# Side-chain replacements in a minibinder against a DUF4919 protein

The target was a DUF4919 domain-containing protein from Flavobacteriaceae.

Target sequence: MQAFIITIALSLFTAIGLNAQTQYEQEMTRALELWEDQKPEEAANLFERIAGAEAENWLPYYYASQIKIVESFPVTNRAQKEQMLTEAQNLLDKAKNRNADKIEIMILQAMLHTSRLTIDPSTYGMKLAPVISGIYSEASKLAPDNPRLFLSKTEWDMGTAAYYGEDPKKYCPTLEAGLELFAEEDHAPTVAPAWGEERMKKLIEQTCNNK

Starting binder: SSWAEKLKELYERFQEEAKELLAKSGGDDELLIQAFMYALAAIIYLALYSNGFRDDFISGRRR

A model of the two together, with the target as the first chain:
């Protein structure tokens, strides 16, 4: 009887643990589906609620911040865009406080600064362009083989090089090397950051294959 | 889509602002720098429009 009770209790404990993990992944997937269904504010709100329930997980705050950064790019109202980026910065800082992946946070920080730059290039350009370059330079020393960093830094470098009239095709060997990094990446856990491969392929097609 | 149309519109606005600032610069370094910052913003939005920036974040998570 006592061994049977212990076996049942251990099974219940294991099932509770598995169920909690399943709920987290289900809620994270539901939030990503909300974004896919063109409901970015609902998605960000759900990510923030998941973060409240999952005190050790940085990913919900990372995704909430990412949504606000990405969705800020088409915004033309200055006050609205500034507010979105202030909120994104607060969420990014919360992810950092949860021992977030430093490289993934640095990439998002650079993207946040890029969107802020575009609010008013005359005001923000000279301040933020060197900051963005510095973030990518530092991150590249820390993790030269991170595929999302490789993509994001290469895009930034290509954009700044275009100012000097450089032929973008000189980046084609670099872009091809970056695609190999995506092919080698482990995609576990399924809710971890995995974006960039399709963007890399399109960038190669547009830059390298159109002549 | 509406998202892609807004990105393309912003690209065109930044490109025009860069051209206008350059045209009126007269060698003024501050106006030249401003023109270049708007050109950089235009390049950023052209890339975002062209490479499926938003969709990449969404579709890349599903296997």

Nothing here was measured: every structure and every outcome was computed.

## F36N, L40Y and I43T

The first mutant carried three replacements along the binder's second helix: F36N, L40Y and I43T. Originally, F36 rested against target Y163, L40 against T160, and I43 against G159 and A162. With these included, the binder was predicted to underperform the incumbent, our best design so far, which here was the starting one.

N36 hydrogen-bonded to target Y163 and Y40 to T160, but T43 only grazed G159. The new bonds may not have repaid the nonpolar surface given up, though no single replacement could be blamed.

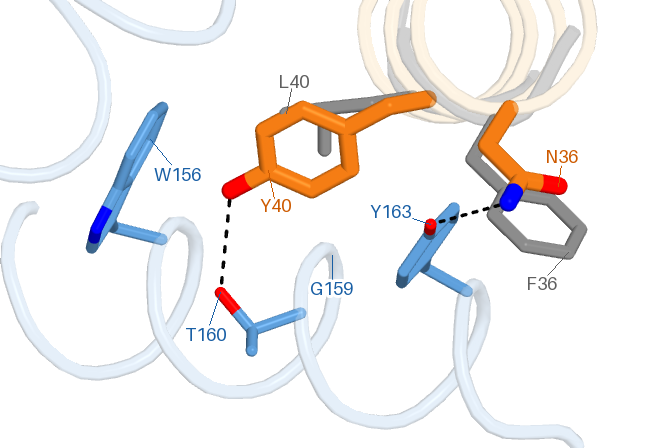
L40Y and F36N beside target W156, G159, T160 and Y163, with old side chains gray, new ones orange and target residues blue. In every panel, a dashed line is a polar contact in that particular model; only those that persist from model to model count as bonds in the text.

## R61W

Next came R61W, in the binder's third helix, where arginine lay against target L32 and Y63. Our calculations indicated that it was roughly neutral toward complex formation. The tryptophan kept target L32 and exchanged Y63 for T29 and E33, apparently an even trade.

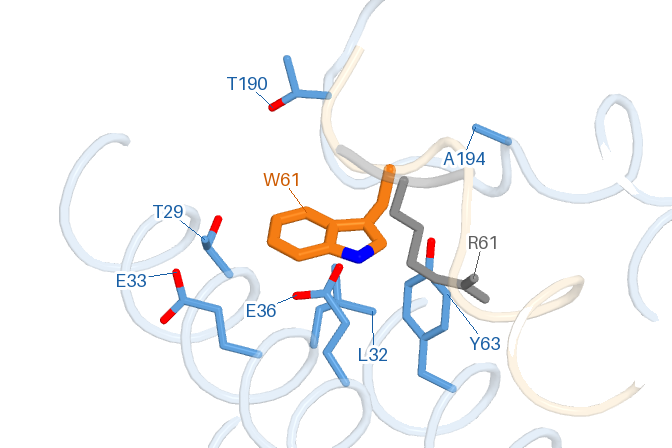
R61W with target T29, L32, E33 and Y63.

## N51Y

N51Y altered the end of the second helix, where asparagine hydrogen-bonded to target E155 and touched R199. It was expected to leave binding about as it was. Tyrosine spread across target R199, K202, L203 and Q206 and made a backbone hydrogen bond to R199, but lost E155. More contact did not automatically help.

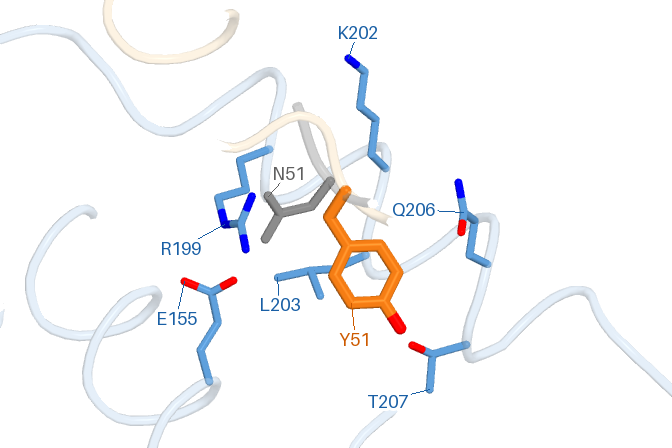
N51Y with target E155, R199, K202, L203 and Q206.

## K6F

In the first helix, K6F replaced a lysine that leaned on target P74. The predicted effect on target engagement was a large reduction. The ring scarcely reached P74. Perhaps lysine's flexible chain fitted better, but the contacts did not explain so large a loss.

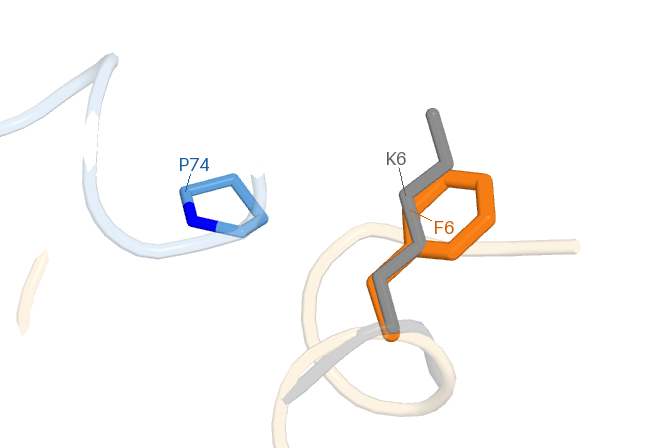
K6F beside target P74.

## R63G

R63G removed the binder's C-terminal side chain, which just brushed target E197. By prediction, it left the binder about as potent as the incumbent. Glycine made no lasting contact, and presumably there had been little to lose.

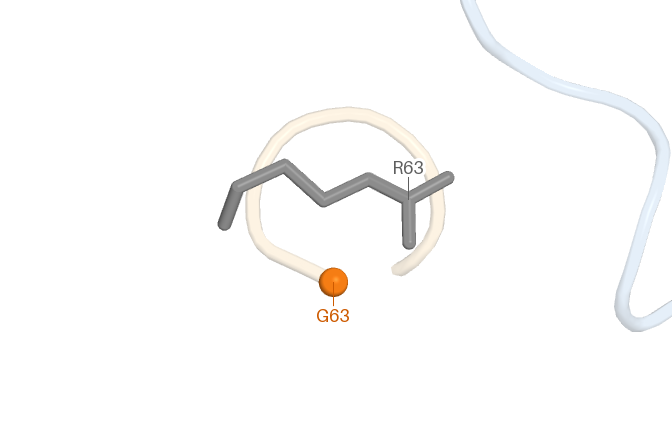
R63G, with the old binder laid onto the new pose and no target residue close enough to draw.

## Y45W

Now consider Y45W, in the second helix. The tyrosine sat against target F73 and T118, and hydrogen-bonded to K81, T118 and the backbone of F73. With tryptophan there, the binder was predicted to fall far behind the incumbent. Of those interactions, only the packing against T118 survived, suggesting that the larger double ring fitted this site poorly.

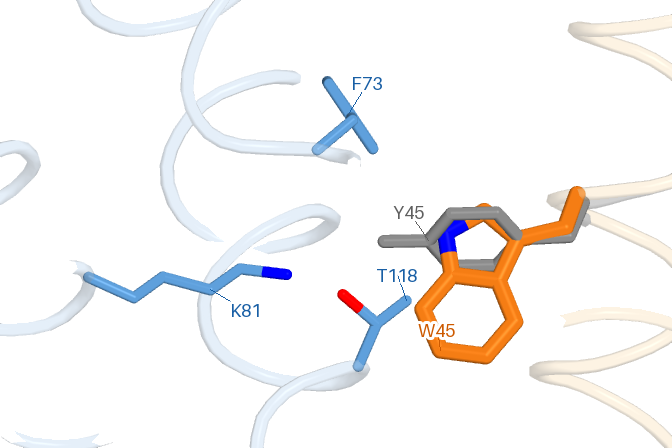
Y45W with target F73, K81 and T118.

## R13N, Y45W and S50L

This mutant combined Y45W with R13N and S50L. In the incumbent, first-helix R13 grazed target T76, Y45 sat against F73 and T118, and second-helix S50 bonded through its backbone to Q206. Our calculations indicated that the trio strongly disfavored complex formation.

N13 had no persistent contact, L50 kept the backbone bond, and W45 touched target F73 and T118 without hydrogen bonds. Given its result alone, Y45W was the likeliest cause.

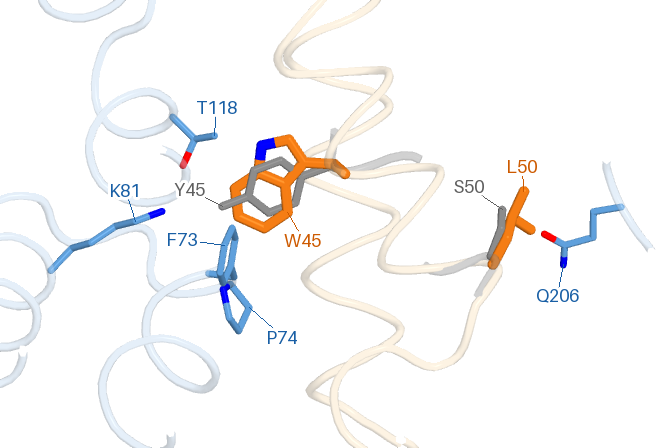
Y45W and S50L with target F73, K81, T118 and Q206.

## L10Y, Y38K and I58H

L10Y, Y38K and I58H changed one position in each binder helix. L10 had contacted target P74 and T76, Y38 had met P121 and S122, and I58 had met W35 and E36. The combination was expected to weaken binding greatly.

The mutant could not be placed reliably on the target, so its contacts were unknown. Adding bulk or polarity at three packing sites may have been too much, but their effects could not be separated.

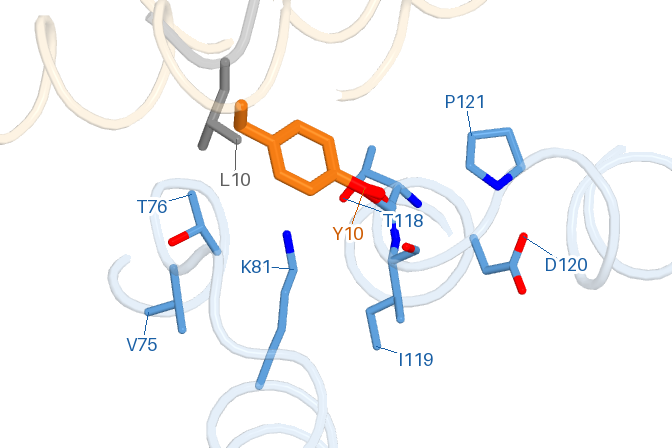
L10Y near target V75, T76, T118 and P121.

## L48V

L48V shortened a second-helix side chain that touched target F73. Its predicted effect on engagement was a plain reduction. Valine still reached F73, but the binder's neighboring Y45 stopped packing against that ring. Leucine's extra reach probably helped hold this nonpolar cluster together.

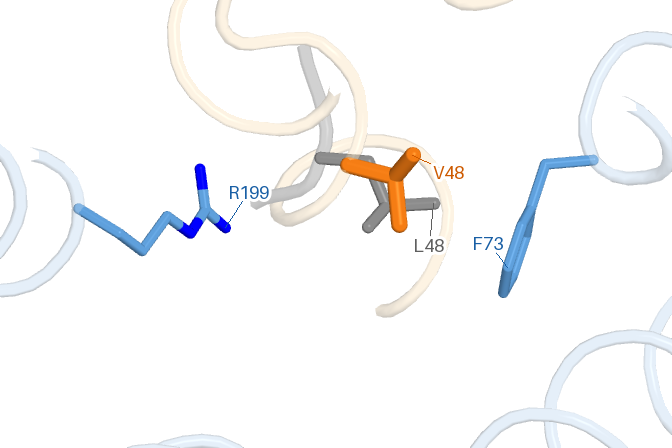
L48V with target F73 and R199.

## N51T

With N51T we returned to the asparagine that bonded to target E155 and touched R199. The replacement rendered the binder more potent in the predictions, and this mutant became the incumbent.

Threonine gave up E155, hydrogen-bonded to target R199, and nestled against R199, K202 and L203. Tyrosine had reached those residues without benefit, so the advantage may have come from a compact shape that set hydroxyl and methyl groups against their long side chains.

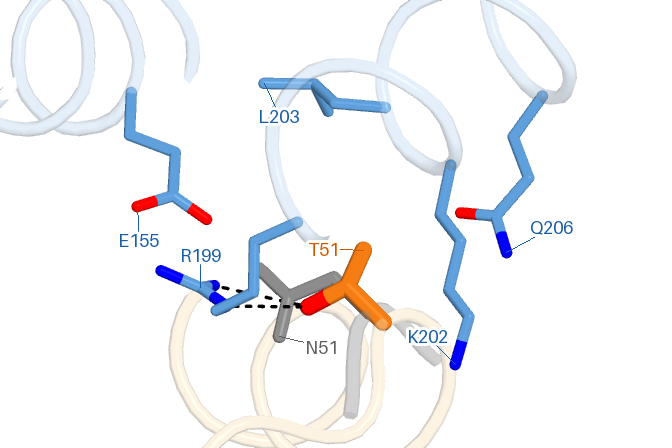
N51T with target E155, R199, K202 and L203.

## L32E

On this N51T background, L32E replaced a leucine in the binder's second helix that had no regular contact with the target. With it included, the binder was predicted to track the incumbent closely. Glutamate also stayed clear of the target, which probably explained why the charge was tolerated.

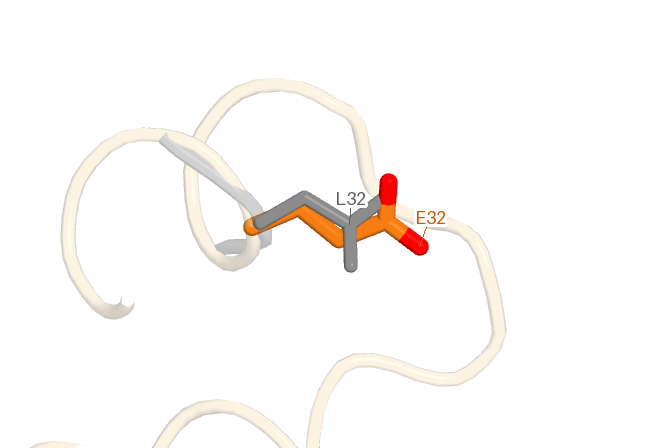
L32E in the binder, with no target residue near enough to draw.

## F36Y

F36Y added a hydroxyl to the binder ring resting against target Y163. Our calculations indicated little change in complex formation. Tyrosine kept the same partner, suggesting that the ring did the work and the hydroxyl added little.

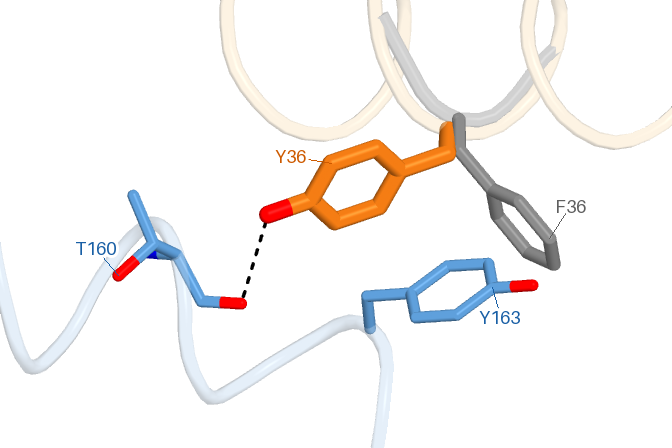
F36Y with target T160 and Y163.

## F36W, R54F and F57N

Here F36W came with two third-helix replacements, R54F and F57N. Binder F36 had touched target Y163, R54 had contacted V70 and formed a salt bridge with E71, and F57 had sat among W35, Q66, V70, M111 and W195. The set was expected to weaken binding.

W36 kept its partner, but F54 lost steady contact and N57 shifted to target R199. Losing the salt bridge and vacating a largely hydrophobic pocket were both plausible causes.

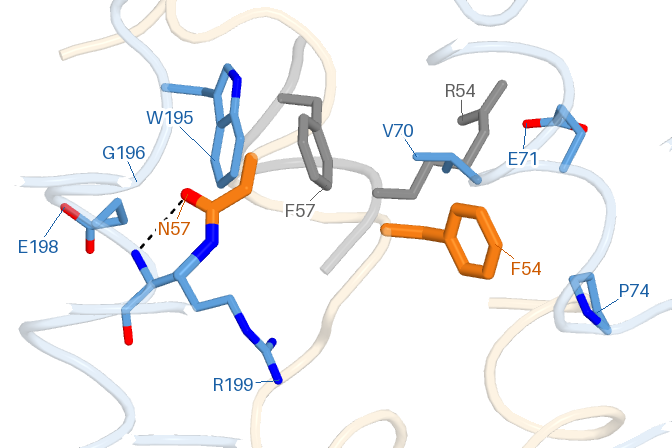
F57N and R54F with target V70, E71, W195 and R199.

## M37F, Y45F and F57I

Next were M37F, Y45F and F57I. Second-helix M37 lay across target P121, G125 and M126, Y45 packed and hydrogen-bonded around F73 and T118, and F57 filled the pocket by W35 and W195. The predicted effect on engagement was an improvement, and this mutant became the incumbent.

F37 extended its contacts to target A129. F45 kept F73 and T118 without the hydrogen bonds, while I57 retained W35, Q66 and W195. Better nonpolar fit may have been responsible, though no replacement could be credited alone. Tyrosine's bonds were dispensable in this setting, which pointed to size as tryptophan's problem at position 45.

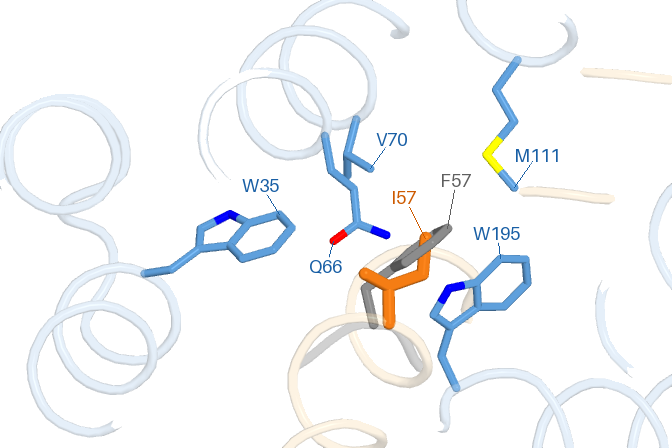
F57I with target W35, Q66, V70, M111 and W195.

## I43N, F53E and R54N

This mutant introduced I43N, F53E and R54N. Binder I43 skimmed target G159 and A162, third-helix F53 sat among V70, F73, M111 and R199, and R54 touched V70 and paired with E71. Together, the replacements were predicted to make the binder less potent than the incumbent.

N43 remained marginal, E53 only brushed target Q38, and N54 traded the salt bridge for a backbone bond to K202. A charged glutamate probably suited the greasy site poorly, although the lost salt bridge could also have mattered.

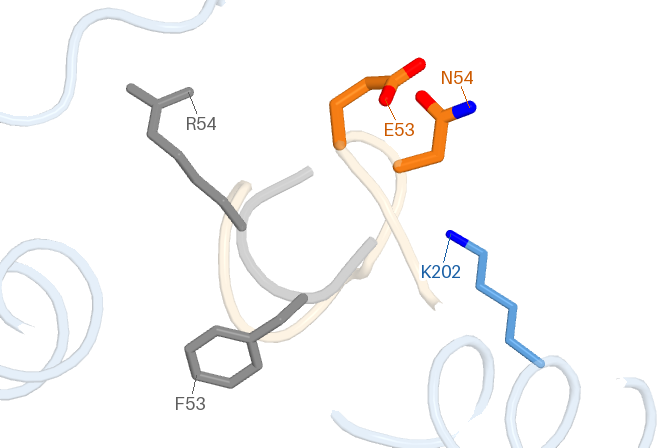
F53E and R54N near target K202, with the old binder laid onto the new pose.

## What the target wanted from a binder

The best design carried M37F, Y45F, N51T and F57I. It was predicted to bind far better than the starting design, with a confidently modelled interface.

Final binder: SSWAEKLKELYERFQEEAKELLAKSGGDDELLIQAFFYALAAIIFLALYSTGFRDDIISGRRR

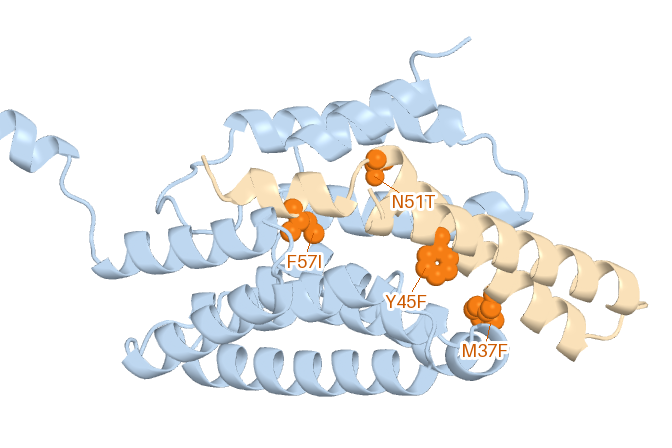
The whole final complex, with the target pale blue, the binder pale orange and side chains differing from the start as orange spheres.

The predictions favored well-fitted nonpolar side chains across the interface. Binder F45, L48 and F53 gathered around target F73, F37 covered the stretch from P121 to A129, and I57 sat by W35 and W195. Position 36 accepted phenylalanine or tyrosine against target Y163.

Among polar residues, they favored compact threonine at binder position 51 and lysine over phenylalanine at 6. R54 also seemed worth keeping opposite target E71, though it was never changed alone. Binder positions 32, 61 and 63 tolerated the replacements tried.

The predictions argued against tryptophan at 45 and against shortening L48 to valine. Less certainly, because those replacements came in groups, they also disfavored polar or charged side chains at hydrophobic sites such as 53 and 57.